# Reading a minibinder interface on a DUF2007 protein

The binder covers a mixed surface on a DUF2007 domain-containing protein from Devosiaceae: a methionine- and leucine-bearing helix near the C-terminus, the N-terminal strand, and nearby glycine-rich and acidic loops. All structures and outcomes here are computed predictions, not laboratory measurements.

Target sequence: MSMELYVFSDRKLASIEEWQSALDAEGFDLRIYKDRSIEQLSGFLPATINGEVSGFECDHMDAASLIEELESEDYVIEHRWQYLLTFRFGGNRFECMAACIAAAIYMKAVDGVLFDGEEGEFYGPDSALPYARRAADTSNWAEIDRILAEMALKYGTLPPGSE

Starting binder, 74 residues: LREFVEEIYETYFVNGKFGDYAKENFGDDDFDDLIDVIESLDNPEELFKKLSKAQIIILAFNLLLIIVKAKKKQ

Co-folded model of the target and the binder:
């Protein structure tokens, strides 16, 4: 299973350390692995979120080809963005939290826009913190876990992640 | 509510976003059971208003896994 976020920008952060500093400044307990520069990002980027093991697929590239793809799907993208940072994550809640928070804070830091592939919506910098805080909301994730545990007991199966 | 769950089914199961595992493990009757499970929740409309789409997709996918595992034990 794969869900996708895209950050379009004309600027890029100088380093993962700068990205980490932006995350820390907003109070998120999200740590991303610092083994590459931003422009070298490709493939899985390990992270931790609230002390839990996490990560997401993260690729930095030119934005032009994805802009063409989205416009072929009738999205309106008026600005010709230079850069694209992609985020792909699976059905793991910690991966979802990490990817959403990291993407929103990166977008705010570079004064870009975020396209959420699942919502089909663009978010600007003024929406970055609400977007990140919604993803980080532990009460929503706790409610999901409670529902899954209840249904697993009802149907006589193991809760997800206990195999 | 039903229309939204149908969207998840079409996007992720029929169109392959769940990948090969989903196609091998989920069928049309599993989708009907998923709807019944979601409708049995306390106040599902309010739940779905407060969750993000990604959160709903994660919930729905894991509910499907529970349903399929239970059927295979039978």
């Amino acid at each position: 299973m794969s869900m996708e976020l895209y950050v379009f920008s004309d600027r890029k952060l100088a380093s993962i350390e700068e990205w980490q500093s932006a995350l820390d400044a907003e109070g998120f307990d999200l740590r991303i692995y610092k083994d590459r520069s931003i422009e070298q990002l490709s493939g899985f980027l390990p992270a931790t979120i609230n002390g839990e093991v996490s990560g997401f697929e993260c690729d930095h590239m030119d934005a032009a080809s994805l802009i063409e793809e989205l416009e072929s799907e009738d999205y309106v993208i008026e600005h010709r963005w230079q850069y694209l940072l992609t985020f792909r994550f699976g059905g793991n809640r910690f991966e979802c939290m990490a990817a959403c928070i990291a993407a929103a804070i990166y977008m705010k830091a570079v004064d870009g826009v975020l396209f959420d592939g699942e919502e089909g919506e663009f978010y600007g910098p003024d929406s970055a913190l609400p977007y990140a805080r919604r993803a980080a909301d532990t009460s929503n994730w706790a409610e999901i876990d409670r529902i899954l545990a209840e249904m697993a007991l009802k149907y006589g199966t193991l809760p997800p992640g206990s195999e | 509510l039903r229309e939204f769950v149908e969207e998840i089914y079409e996007t992720y199961f029929v169109n392959g976003k769940f990948g090969d595992y989903a196609k091998e493990n989920f069928g049309d009757d599993d989708f009907d059971d998923l709807i019944d499970v979601i409708e049995s929740l306390d106040n599902p409309e309010e739940l779905f208003k407060k969750l993000s789409k990604a959160q709903i997709i994660i919930l729905a996918f894991n509910l499907l896994l529970i349903i399929v595992k239970a059927k295979k034990k039978q």

The binder has five helices, and helix 5 supplies most of the starting interface. A script chooses the mutations, always in the binder, and applies them to the current lead, the best design so far. They arrive in groups, so explanations are inferences.

## Trial 1

Problem: Is replacing the starting design with the T11→E, Y21→E, K23→G, V37→I variant predicted to improve binding?

Solution: Yes, an improvement, and it becomes the current lead. In helix 3, the larger I37 keeps valine's hydrophobic partners, target M151 and Y155. E21 now grazes target G90 and G91, while E11 and G23 stay clear. Binder F18 and F61 settle against that glycine loop, perhaps outweighing contacts lost by binder S52 and Q55.

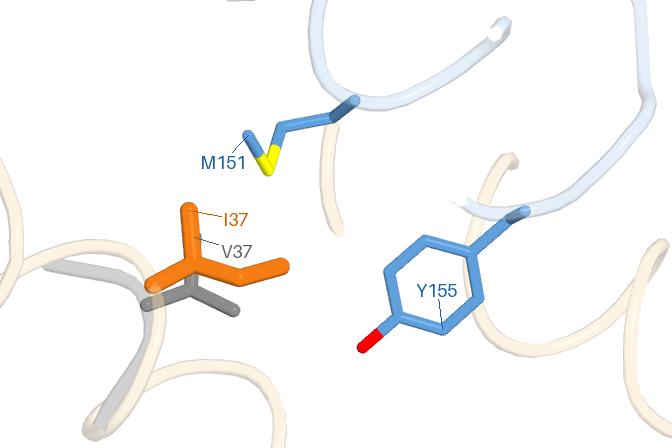
V37→I beside target M151 and Y155, with the old side chain gray, the new one orange and target residues blue. Each close-up shows one of several predicted models, with close polar atoms joined by dashes; the text counts only contacts that most of the models share.

## Trial 2

Problem: Would the D20→S, K53→E, L65→Q, A70→V variant be expected to lose grip?

Solution: Yes, its predicted grip loosens, so the current lead stays. Binder K53, in helix 5, hydrogen-bonds with target E118 and E119 through their backbones or its own. Glutamate only brushes this acidic pair, plausibly repelled. Q65 also gives up leucine's contact with target P160.

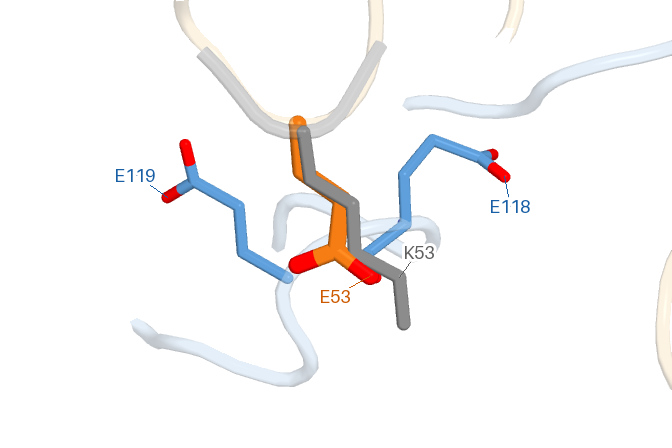
K53→E beside target E118 and E119.

## Trial 3

Problem: Is the K17→R, Q55→P, L63→H, K73→F variant a weaker or stronger predicted partner?

Solution: Much weaker, it appears, and it is dropped. With no reliable bound structure, only the old contacts offer clues. Binder L63 rests against target L148 and M151, a greasy site ill suited to histidine. Proline may distort helix 5, and phenylalanine cannot reproduce K73's hydrogen bond to the target G156 backbone.

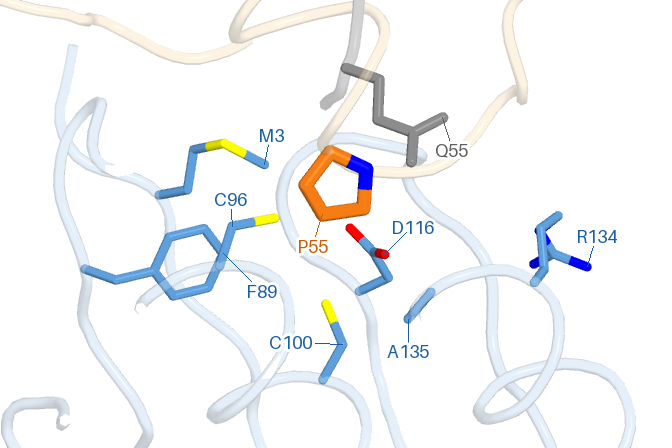
Q55→P with target M3, F89, C96, C100, D116, R134 and A135.

## Trial 4

Problem: Quick check on E21→Y, L51→I, I58→D, K73→F: predicted gain, loss or wash?

Solution: A large loss, and the current lead stands. Binder I58 nestles among target M3, G91 and C96. Aspartate trades these for target W141 and a salt bridge to R93, apparently a poor substitute for nonpolar burial. I51 loses target I144, and F73 no longer reaches the target.

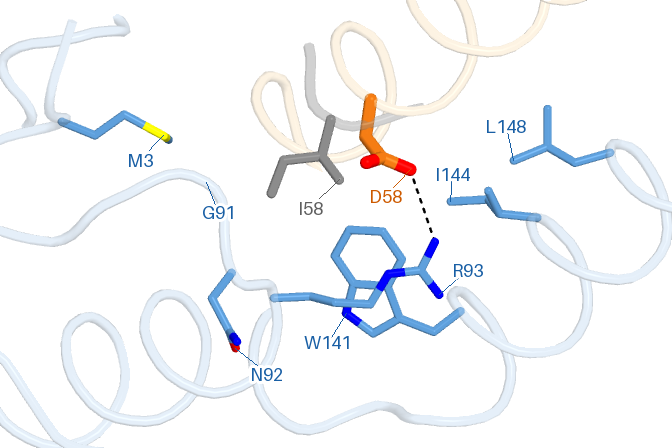
I58→D with target M3, G91, N92, R93, W141, I144 and L148.

## Trial 5

Problem: Is L47→H, L51→Y, A54→I, L63→W likely to strengthen binding?

Solution: No, predicted binding falls sharply, and the variant is discarded. It cannot be placed on the target with confidence. Binder L51 lies against target N140 and I144, A54 against F89, and L63 against L148 and M151. Enlarging all three at once may crowd the interface.

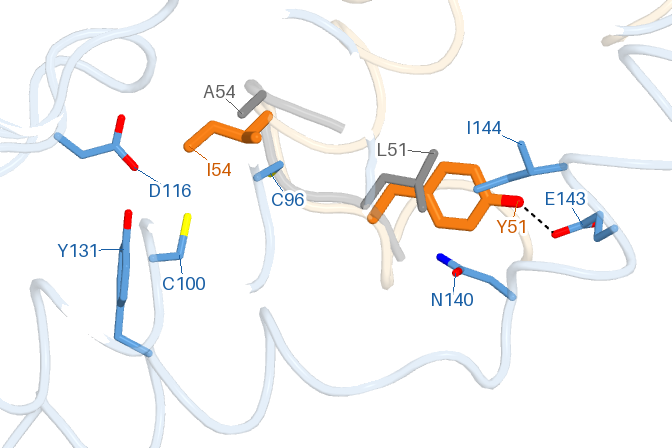
A54→I and L51→Y near target C96, C100, D116, Y131, N140, E143 and I144.

## Trial 6

Problem: Does Y12→E, E21→L, K49→P, L63→S weaken the modelled interaction?

Solution: Yes, greatly, so nothing carries forward. The binding geometry becomes uncertain. In helix 1, Y12 touches and hydrogen-bonds to target E118, where glutamate would set like charges together. Serine at 63 probably leaves target L148 and M151 poorly covered, and proline may disrupt helix 4.

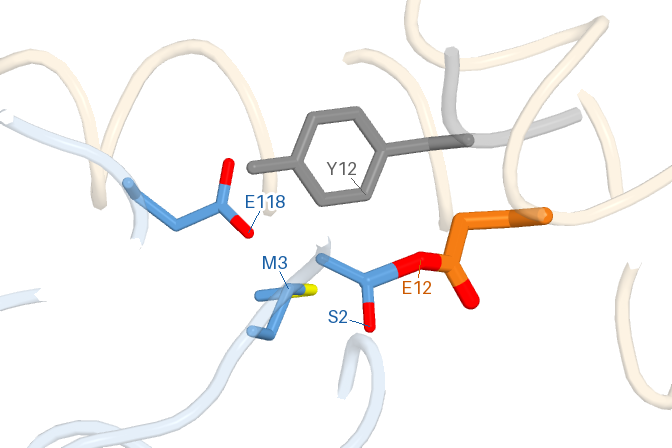
Y12→E beside target S2, M3 and E118.

## Trial 7

Problem: Would swapping the current lead for the K49→E, L51→F, A54→K, N62→W variant improve predicted binding?

Solution: No, it is a lateral change and is not adopted. K54 forms salt bridges with target D116 and E119, F51 adds target E143, and W62 hydrogen-bonds to the target G91 backbone. Losses at binder K50, I66 and I67 may offset these additions. Larger side chains evidently can fit here without improving the design.

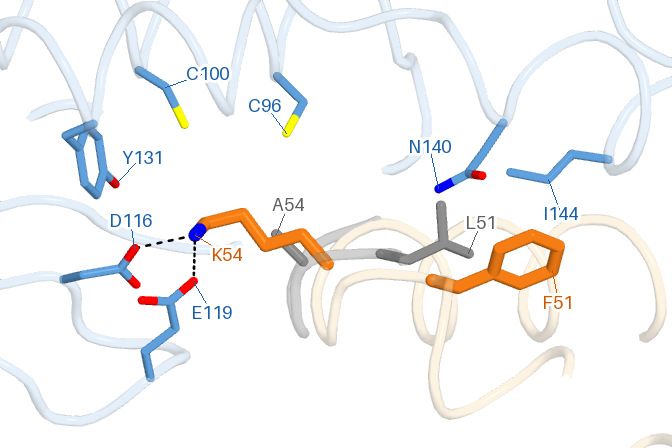
A54→K and L51→F with target C96, C100, D116, E119, Y131, N140 and I144.

## Trial 8

Problem: If made, would the D33→Y, K53→E, N62→L, L63→K variant be expected to lose grip?

Solution: Yes, its predicted grip loosens severely, and the current lead remains. No dependable complex emerges. K63 would push a charge against target L148 and M151, while E53 again faces the acidic loop. Leucine at 62 seems compatible with target L148 and P160, but its own effect cannot be separated.

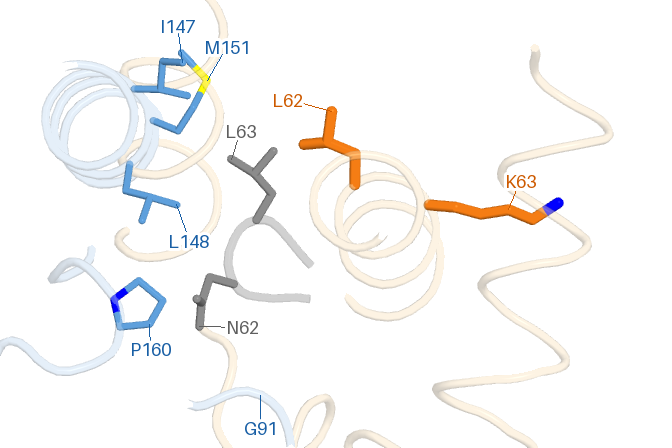
N62→L and L63→K, laid onto the earlier pose, with target G91, I147, L148, M151 and P160.

## Trial 9

Problem: Is the F18→L, N25→P, I35→M, E46→K variant a weaker or stronger predicted partner?

Solution: Apparently neither, so the current lead is kept. In helix 2, F18 lies across target M3, G90 and G91, whereas leucine only skims M1 and the glycines. The other mutations sit away from the target. The contacts do not explain why this thinner packing costs so little.

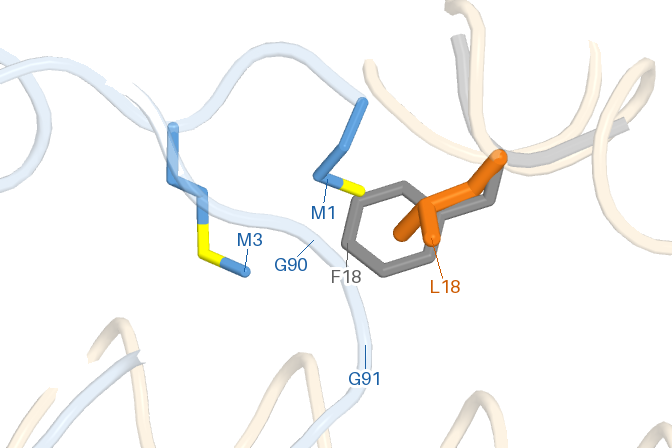
F18→L beside target M1, M3, G90 and G91.

## Trial 10

Problem: In the prediction, is Y12→R, D33→L, I67→M, A70→R a gain, a loss or a wash?

Solution: A loss, and it is set aside. Despite its positive charge, R12 leaves target E118 for M1 and S2. Binder F18 loses the glycine loop, and L33 and M67 lose touch with target Y155, although R70 retains it. Lost packing on both flanks may explain the decline.

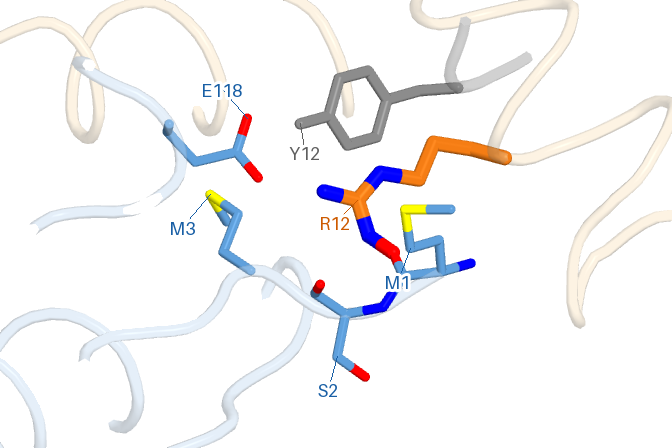
Y12→R with target M1, S2, M3 and E118, the old binder laid onto the new pose.

## Trial 11

Problem: Is K17→T, F18→V, K53→G, I57→L likely to strengthen binding?

Solution: No, it is predicted to weaken binding greatly and is not kept. Its placement is unreliable. Valine may be too short to reach the target's glycine loop, G53 removes the lysine beside target E118, and L57 reshapes the contact with target M3. Valine, threonine and glycine also favor helices less than the residues they replace.

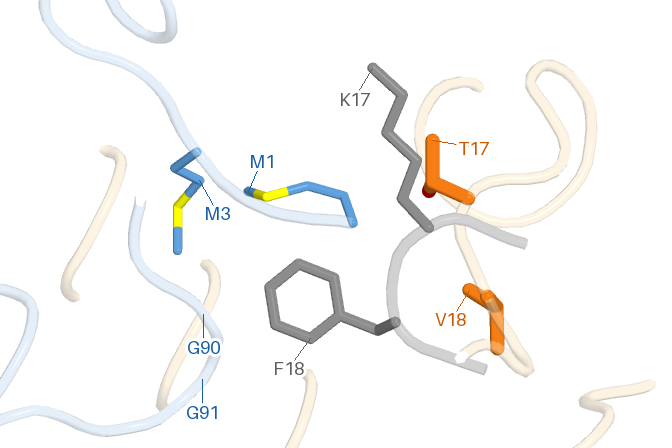
F18→V and K17→T, laid onto the earlier pose, near target M1, M3, G90 and G91.

## Trial 12

Problem: Is L51→V, S52→V, K53→I, L59→E predicted to weaken the interaction?

Solution: Yes, substantially, and the current lead holds. No trustworthy bound arrangement is found. Binder L59 meets target L148, a poor neighbor for glutamate's charge. Three consecutive β-branched residues may also strain the entry to helix 5, while removing lysine from beside target E118 and E119.

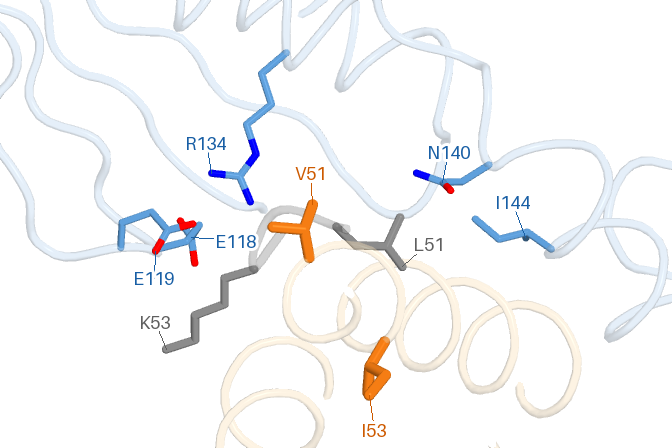
L51→V and K53→I, laid onto the earlier pose, with target E118, E119, R134, N140 and I144.

## Trial 13

Problem: Would the D33→L, A54→V, I57→K, I58→E variant be a predicted improvement on the current lead?

Solution: No, a setback, so it is dropped. K57 pairs with target E118 and E58 with target R93, but both abandon target M3, as does binder F18. L33 meets target Y155, and V54 shifts from target F89 to C96. As in trial 4, salt bridges seem not to repay lost hydrophobic contact.

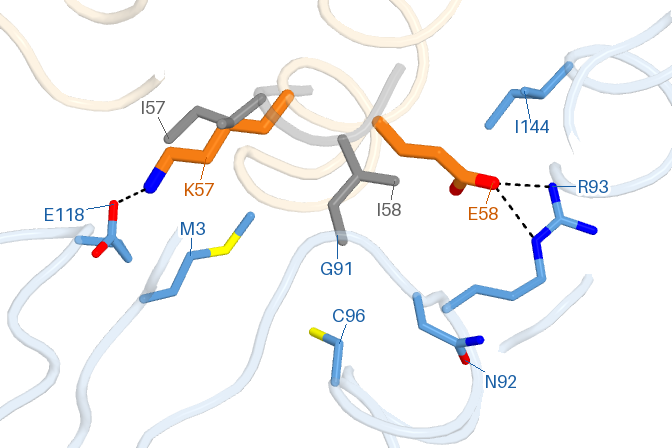
I58→E and I57→K with target M3, G91, N92, R93, C96, E118 and I144.

## Trial 14

Problem: Would the F18→L, N25→P, N43→G, F61→L variant lose grip in the model?

Solution: Yes, its predicted grip loosens, leaving the current lead in place. L18 loses the target, L61 only grazes target M3 and G91, and binder Y12 and K53 lose hydrogen bonds to target E118. Trial 9 tolerates F18→L and N25→P, which points toward F61→L, N43→G or the combination. The exposed glycine backbone may need at least one flat ring against it.

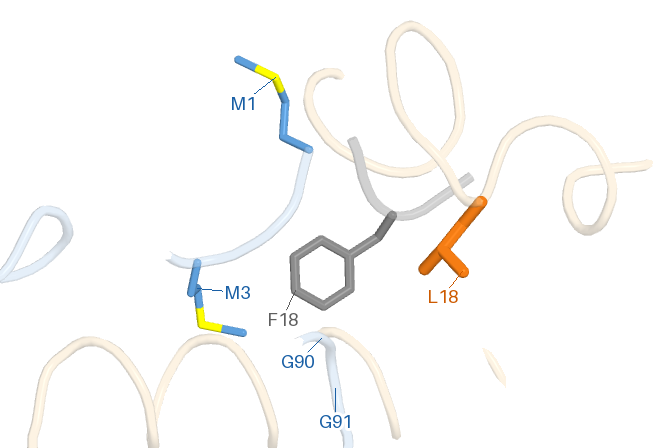
F18→L near target M1, M3, G90 and G91.

## Trial 15

Problem: Is the E10→N, K17→W, E39→N, K50→R variant a weaker or stronger predicted partner?

Solution: Stronger, it appears, and it becomes the current lead. Where K17 only brushes target M1, tryptophan's broad ring spreads over target S2, E57, R88 and F89. In helix 4, R50 exchanges contact with target N140 for a salt bridge to E143. Binder E11 gains a backbone hydrogen bond with target M1, while N10 and N39 stay off the target. W17 and R50 are plausible contributors, though neither is tested alone.

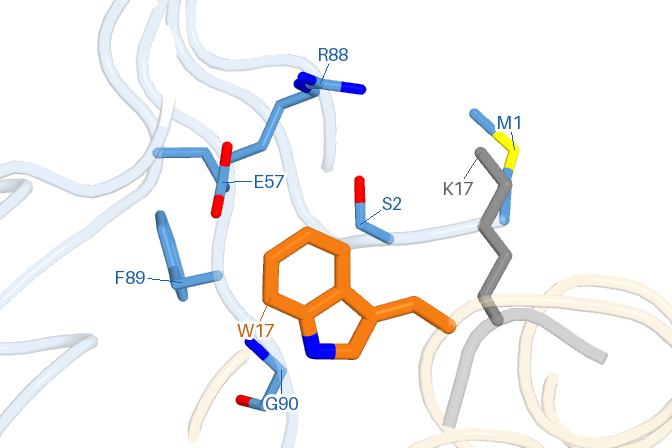
K17→W with target M1, S2, E57, R88, F89 and G90, the old binder laid onto the new pose.

## Trial 16

Problem: Quick check on W17→Y, R50→Y, S52→N, N62→W: computed gain, loss or wash?

Solution: A heavy loss, and it is not carried forward. The complex is too uncertain to read. Tyrosine offers less ring surface at 17 and cannot form R50's salt bridge to target E143. W62, beside target L148, is tolerated in trial 7, so it is unlikely to be the whole cause.

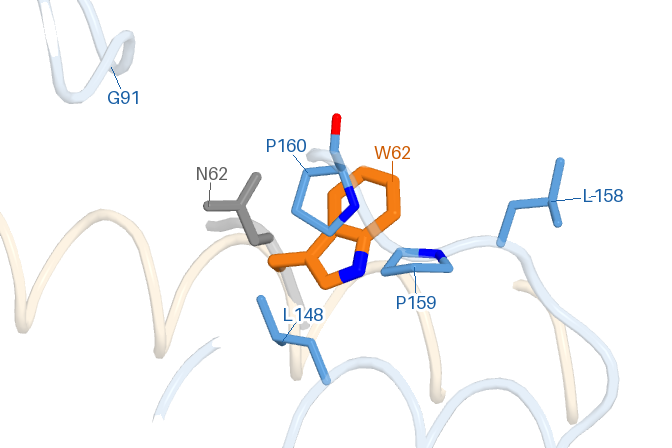
N62→W with target G91, L148, L158, P159 and P160.

## Trial 17

Problem: Is F18→E, L41→I, L47→S, K53→L likely to strengthen binding?

Solution: No, predicted binding is far weaker, so the current lead stays. No convincing docked structure results. E18 would put a charge against target M3 and the glycine loop. Binder L41 and L47 both cover target I147, which serine would probably leave partly exposed, and L53 removes the positive charge beside target E118.

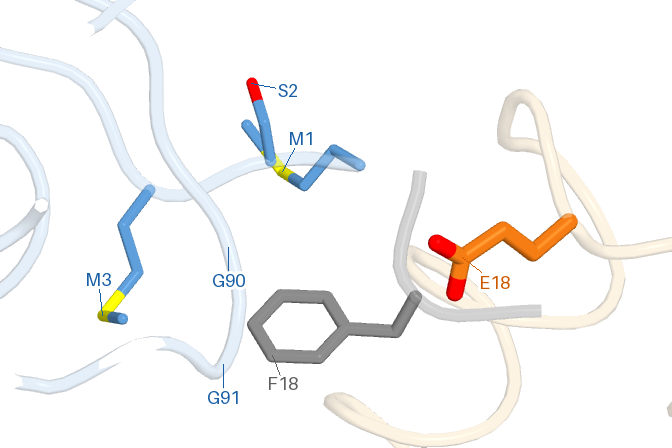
F18→E, laid onto the earlier pose, with target M1, S2, M3, G90 and G91.

## Trial 18

Problem: Does E11→R, Y12→N, E21→G, A70→L weaken the modelled interaction?

Solution: Yes, markedly, and it is discarded. R11 gains a salt bridge to target E118 but leaves M1. Small N12 loses tyrosine's packing along target M1 to M3, and G21 loses the hydrogen bond to the target G91 backbone. Binder W17 also slips off target E57, R88 and F89, while L70 keeps target Y155. The grip around the target's N-terminus appears to unravel.

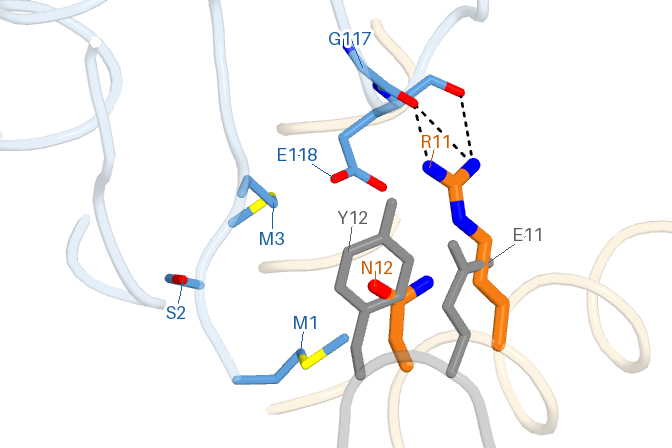
Y12→N and E11→R with target M1, S2, M3, G117 and E118.

## The resulting design

The overall best comes from trial 15 and also carries the mutations of trial 1. Its interface is confidently modelled, and its predicted binding is far better than that of the starting design.

Final sequence: LREFVEEIYNEYFVNGWFGDEAGENFGDDDFDDLIDIINSLDNPEELFKRLSKAQIIILAFNLLLIIVKAKKKQ

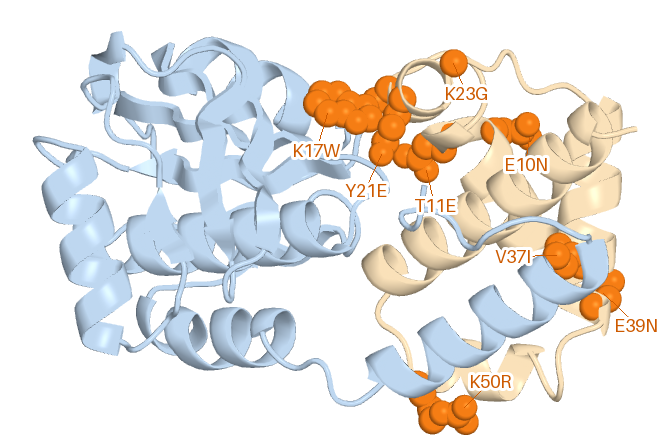
The final complex, with the target pale blue, the binder pale orange and side chains that differ from the start as orange spheres.

## What this target wants

The predictions favor a hydrophobic core. Binder I57 and I58 cover target M3, while I37, L41, L47, L59, L63 and I66 line the target helix from I147 to Y155. Leucine looks safest at 63, since every variant replacing it fares far worse, though always alongside other mutations.

Around the target's N-terminus and glycine loop, they favor aromatic rings at binder positions 12, 17, 18 and 61, with leucine tolerated at 18 in one variant that keeps F61. At the rim, they favor K53 beside target E118 and E119, R50 opposite E143, and hydrogen bonds from binder E21 and K73 to the target backbone.

They disfavor acids at binder positions 12, 18, 53, 58 and 59, shrinking several contact residues together, and giving up nonpolar packing to gain a salt bridge.